# Mutations at the interface of a minibinder and a DUF3060 protein

The target is a DUF3060 domain-containing protein from Sphingomonas.

Target sequence: MRDVRKLTLMILAPIAAGWAIPAQAQTEFSGAGETSEIHCDGGSVQVEGADNTLVIHGPCKSLSVAGASNRITIALDAQSAIRVEGADNEIRWSAPGKARPKLSVTGAGNRVSRQP

Starting minibinder sequence: DMDAFIAFMEALPEDDDTTGTETGDKLKNIQKKLKKTIKAFKRTYKALKKERKKGKKGSKKEKKLYRAFKATFKAMMMILKQYIKLRIKRLANQ

Backbone model:
Amino acid sequence: MRDVRKLTLMILAPIAAGWAIPAQAQTEFSGAGETSEIHCDGGSVQVEGADNTLVIHGPCKSLSVAGASNRITIALDAQSAIRVEGADNEIRWSAPGKARPKLSVTGAGNRVSRQP
Amino acid sequence: DMDAFIAFMEALPEDDDTTGTETGDKLKNIQKKLKKTIKAFKRTYKALKKERKKGKKGSKKEKKLYRAFKATFKAMMMILKQYIKLRIKRLANQ
């Protein structure tokens, strides 16, 4: 009787191992009027909300911003992307050497510039 | 009617009695943030409307602008919720 239960658990064990999806590291932030620091550790960051001030420590593969009046400073990987959807967001980015992110900026009054 | 909704949001009353309390100062600050997000929402709505007039239904640019419009609407509603919660809290403490 115990061996039948072990056999059932063995069937589930391969399924559980297959459920360990190799996840792309992604940090999600959603806020309103908040100030925060984020560490992306080679991953990506999604920001949603309004009037947030964020410092994002790198290196980051990508940044996606959806909202209004957010102010973000981010350190990017050599191959990176920034996507902005909204209004009046300000993103200041840095990257190694002469590397530049691919930019997709949609909406109104969004500003994306290299940090001095 | 989106234009009517925007007019309603821009006409939300301002609380002139902000003197002397931490709750009153927070309310004044959140009202300022609300006005900023209403303006941001209005701008993305205008951009989306302008793109839709070009007649390319479901274009990549129109879909991106719709997401920007939704993002600013959601952002505005987050601030509005904070404003409403703070007003209710102030009334309960009176």

All structures and mutational effects described here come from computation rather than experiment.

## The binder's helices against the target's glycines and alanines

The first variant, A75M+M78W in helix 3, is computed to be unfavorable. In the parent, here the starting design, A75 rests on target G49 and A50, and M78 on target G31, A32 and G49. The variant has no reliable bound model. Such small target residues probably require a close approach, which added bulk could obstruct.

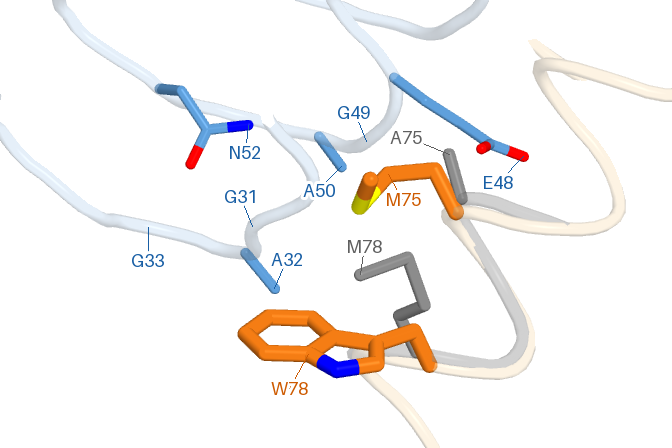
A75M+M78W overlaid on the parent's pose near target G31, A32, G49 and A50, with old side chains gray, new ones orange and target residues blue. These views use one predicted model apiece and draw its polar contacts as dashes; the discussion ignores those that don't recur across predictions.

A68Y+I79M is predicted to diminish binding. On the parent's helix 3, A68 lies against target E85, and I79 against target A32 and A50. The variant cannot be placed with confidence; tyrosine may need more room than alanine's site offers, though the methionine could also be responsible.

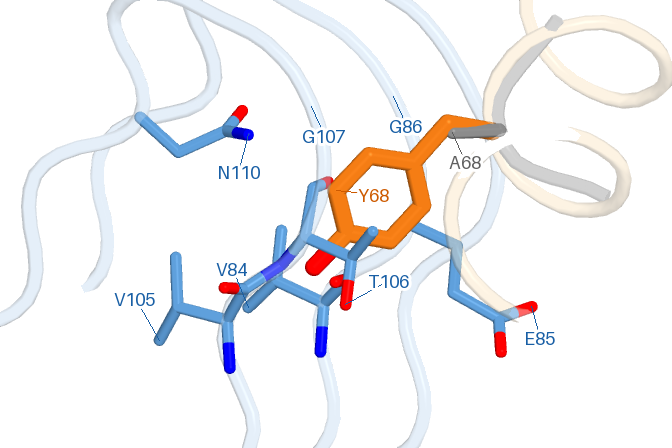
A68Y superimposed on the parent's pose, near target E85, G86 and T106.

In helix 2, A40I+R43F is computed to be unfavorable. The parent's A40 only grazes target A68, A87 and D88, while R43 forms a salt bridge with D88 and leans on target A108. No dependable complex emerges. Phenylalanine cannot pair with a carboxylate, and isoleucine may crowd the surface.

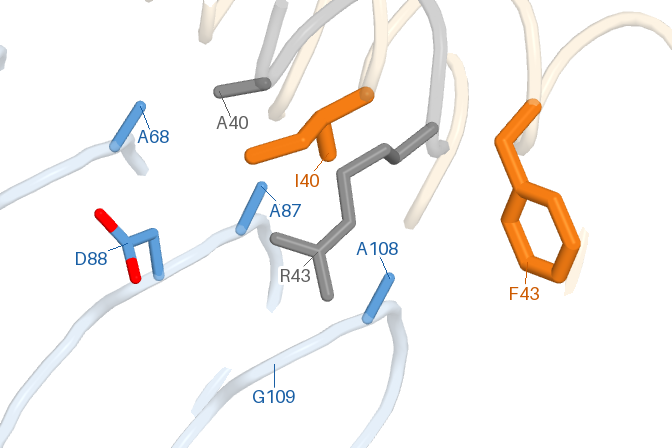
A40I+R43F with target A68, A87, D88 and A108.

The calculation for A40P+A71G+A75E is unfavorable. Binder A71 normally meets target A66, and A75 meets G49 and A50, but the variant's placement is uncertain. Proline and glycine both tend to destabilize helices, and glutamate brings charge to a nonpolar contact, so any of the three could contribute.

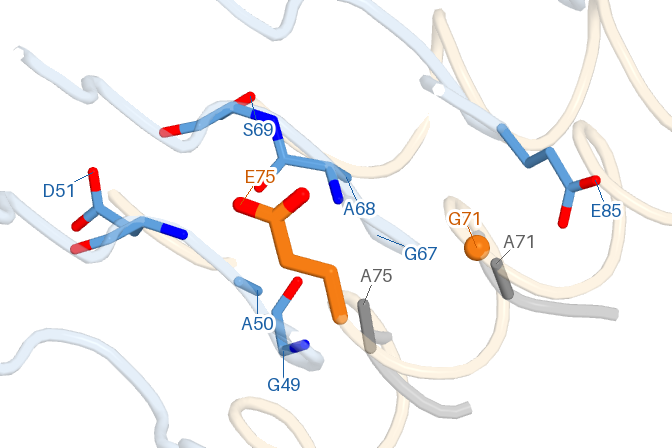
A75E and A71G overlaid on the parent's pose, near target G49, A50, G67 and E85.

Diminished binding is predicted for A40Q+R43L+A68M, which also lacks a trustworthy pose. Leucine gives up the binder's salt bridge to target D88, while longer side chains replace the alanines beside target A87 and E85. Lost charge pairing and crowding are both plausible causes.

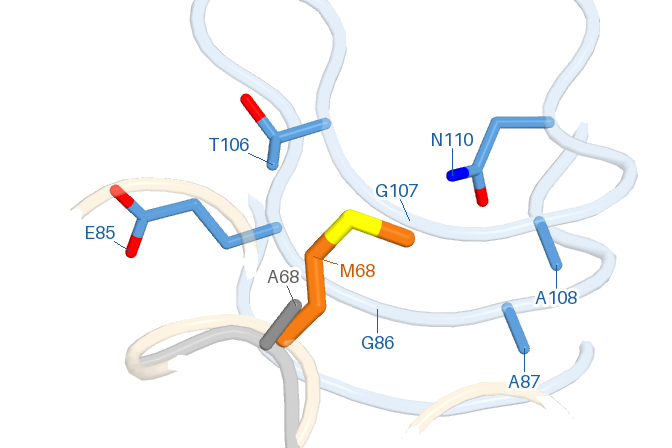
A68M superimposed on the parent's pose, near target E85, G86 and T106.

A75D alone is computed to be unfavorable, and no convincing binding arrangement is found. It replaces a methyl group lying on target G49 and A50 with a carboxylate that is costly to shield from water. Together with the methionine and glutamate variants, this suggests that binder position 75 needs to be small and nonpolar.

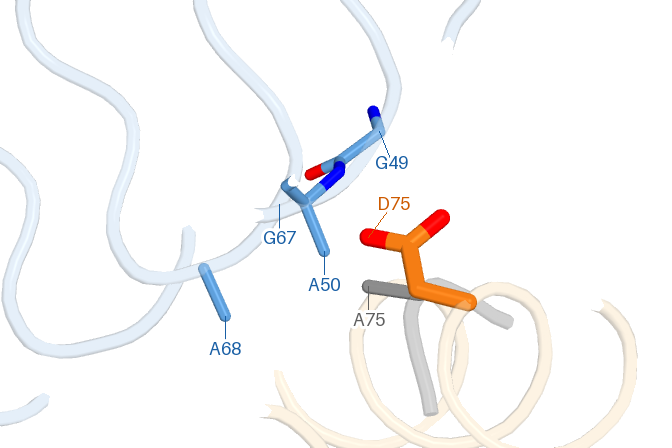
A75D with target G49, A50, G67 and A68.

T37R+T72W is predicted to diminish binding. The parent's T37, in helix 2, brushes target A50 and A68, and T72, in helix 3, sits on the target loop at G86 and A87. The new side chains cannot be located reliably, but both are much larger and might hold the helices off the surface.

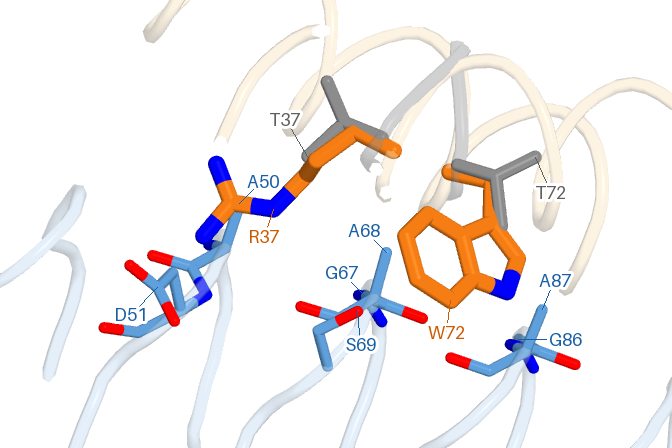
T72W+T37R overlaid on the parent's pose, near target A50, D51, G86 and A87.

## Polar contacts and the binder's periphery

R43K is computed to be favorable and becomes the parent. Like arginine, the lysine forms a salt bridge with target D88 and touches A108, but it also packs against D88 itself. Elsewhere, binder A75 gains contact with target G67, while binder L65 leaves target T106. The slimmer cation may let the helices settle better while preserving the charge pair.

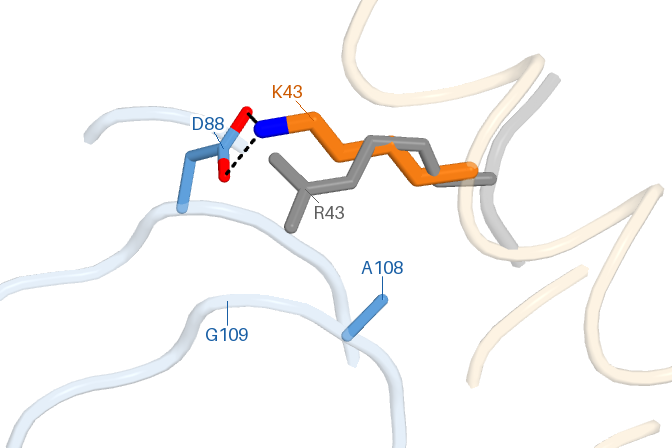
R43K with target D88, A108 and G109.

Q94N, at the binder's C terminus, is computed to be neutral and is not retained. Neither amide makes a lasting contact with the target.

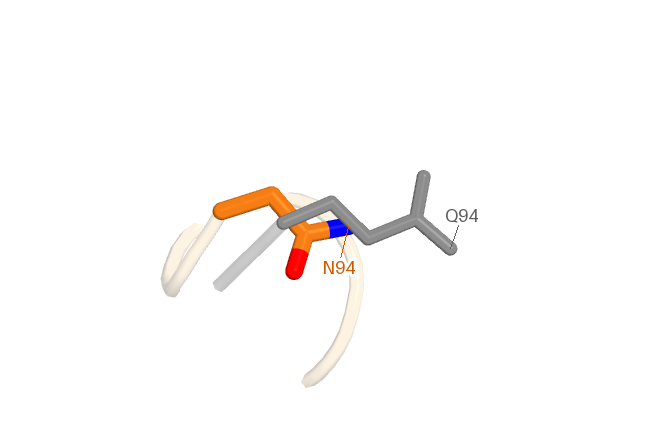
Q94N, with no target residue near enough to draw.

K33S+K64E is predicted to boost binding, and both mutations pass into the parent. Binder K33, in helix 2, had touched target G33 and D51 and hydrogen-bonded to the G33 backbone. Serine instead lies against D51 and hydrogen-bonds to it, a role that suits a short hydroxyl side chain. In helix 3, E64 touches target T106 as lysine did.

The surrounding contacts shift too: binder T37 settles onto target A50, binder L65 onto G107, and binder A68 moves from E85 to G86, while binder K36 loses target S69. The new hydrogen bond is a possible explanation, but neither mutation is tested alone.

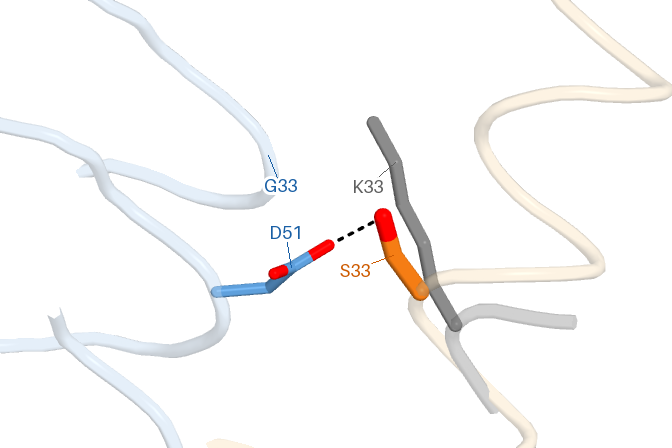
Binder mutation K33S with target G33 and D51.

Predicted binding is essentially unchanged by K63Q, so the parent stands. This helix 3 position has no persistent target contact with or without its charge.

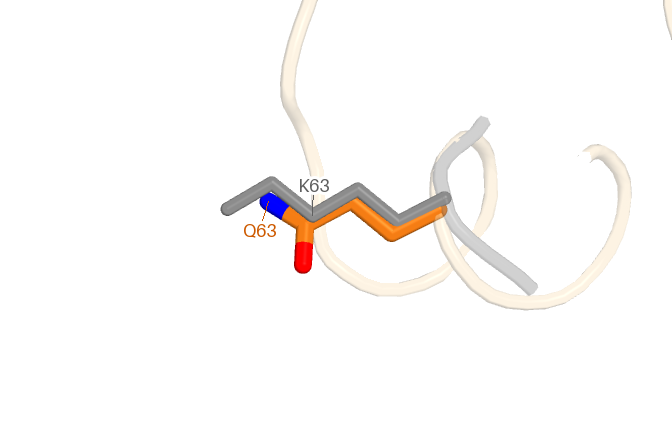
K63Q, with no target residue within drawing range.

I38T+R87K, in helices 2 and 3 respectively, is computed to make little difference and is set aside. Neither position engages the target steadily, before or after. Binder K36 regains target S69, and binder A71 and A75 lose target E85 and G67, respectively, with no evident net effect.

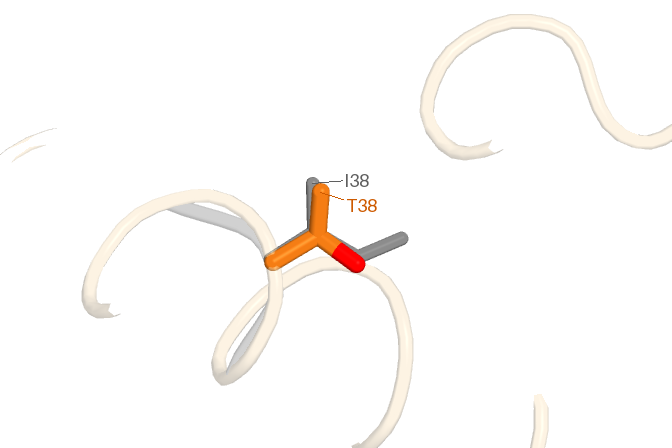
I38T, which has no target residue close enough to show.

## Contacts around target A32, A50 and A66

T37D+L91A is computed to be unfavorable. Binder position 37 trades its packing on target A50 for a negative charge near target D51. Binder S33 loses its hydrogen bond and packing with D51, and binder A40 loses target A87, although binder A68 regains E85. Repulsion between the aspartates is the likely cause. Position 91 stays off the target, but an indirect effect of L91A is not excluded.

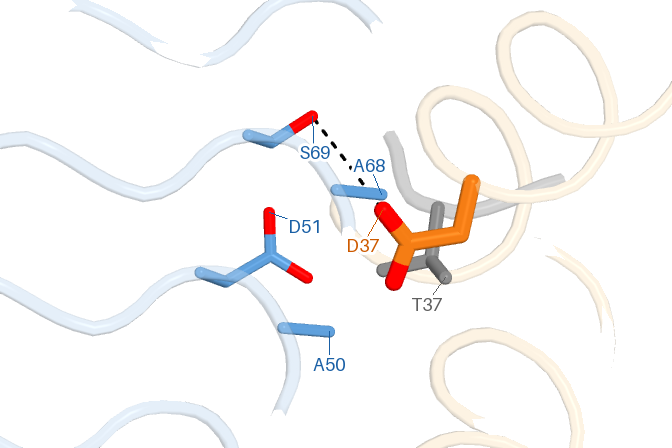
T37D with target A50, D51, A68 and S69.

K43R+A71Q is predicted to diminish binding. The restored arginine keeps the salt bridge to target D88 but packs on A108 instead of D88. Glutamine touches target A66 and E85, as alanine did, while binder R67 no longer packs on E85. The reversal of the favorable R43K may account for the decline, leaving the effect of glutamine unresolved.

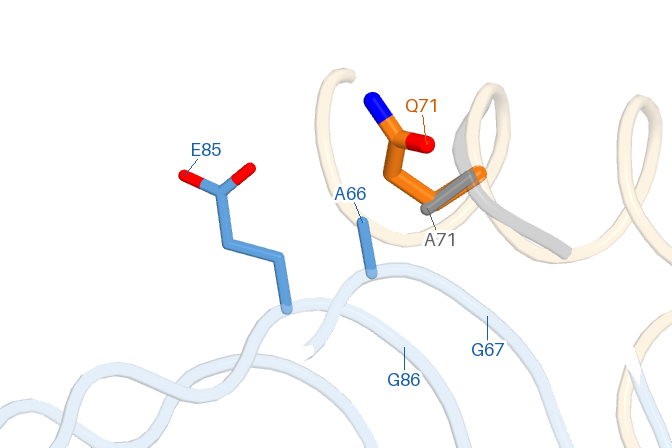
A71Q with target A66, G67, E85 and G86.

A large boost in binding is predicted for K54T+I79V+Q82K, which becomes the parent. In helix 3, Q82 had only skimmed target A32 and E34; lysine now hydrogen-bonds to the A32 backbone and forms a salt bridge with E34. Valine at 79 touches target A32 and A50 more lightly than isoleucine did, and binder A68 loses a contact with target T106. Position 54, in helix 2, remains away from the interface.

A long, flexible cation is well suited to reach both a backbone carbonyl and a nearby carboxylate, so K82 is the most apparent source of the gain. The smaller valine might also ease its approach, and the three contributions cannot be separated.

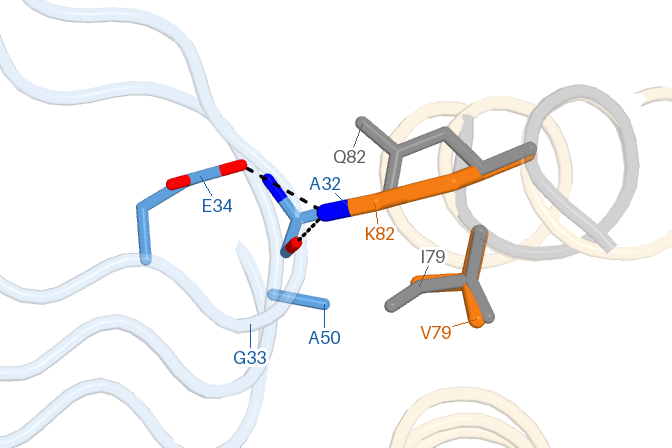
I79V+Q82K with target A32, G33, E34 and A50.

T37I is computed to be unfavorable and is not adopted. Isoleucine keeps the contact with target A50 and adds target A68, but binder A40 loses its own contact with that alanine. The larger side chain may displace its neighbor, so extra hydrophobic surface need not improve the fit.

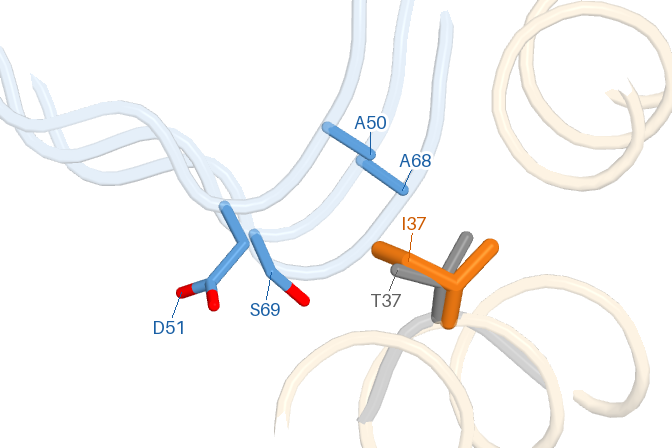
T37I with target A50, D51, A68 and S69.

## What the target favors

The best design carries K33S, R43K, K54T, K64E, I79V and Q82K. It has a confidently modelled interface and is predicted to bind far better than the starting design.

Its sequence is: DMDAFIAFMEALPEDDDTTGTETGDKLKNIQKSLKKTIKAFKKTYKALKKERKTGKKGSKKEKELYRAFKATFKAMMMVLKKYIKLRIKRLANQ

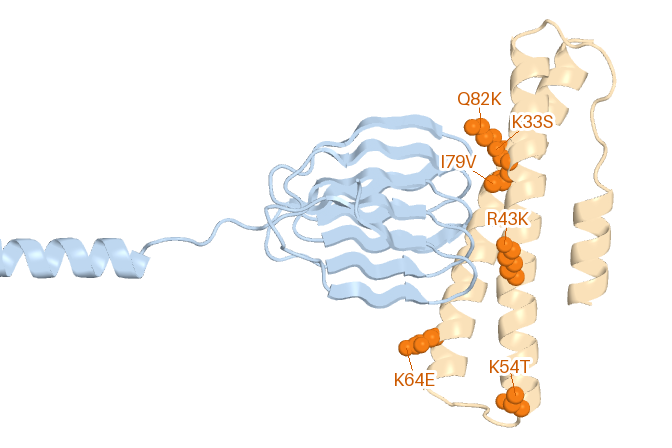
The final complex, with the target pale blue, the binder pale orange and side chains that differ from the start as orange spheres.

The predictions favor compact side chains over the target's glycine- and alanine-rich surface. Binder T37 lies on target A50, A40 on A68, A87 and D88, and T44 and T72 on G86 and A87. In helix 3, binder A68 covers target G86, A71 covers A66, and A75 covers G49, A50 and G67. Flexible M78 extends this patch over target S30, G31 and G49, while E64 and L65 meet T106 and G107.

Around this patch, the favored design pairs cations with the target's acids: binder K36 with D51, K43 with D88, R67 with E85, K74 with E48 and K82 with E34. Lysine is preferred to arginine at 43, and the serine at 33 supplies a hydrogen bond to D51. The roles of K36, R67 and K74 rest on modelled contacts alone.

The predictions argue against acids at binder positions 37 and 75, isoleucine at 37, and loss of the positive charge at 43. Bulky replacements at 40, 68, 72 and 78 also look risky, although these and the uncharged replacements at 43 appear only in combinations. The changes tried away from the interface, at 38, 63, 87 and 94, offer no predicted benefit.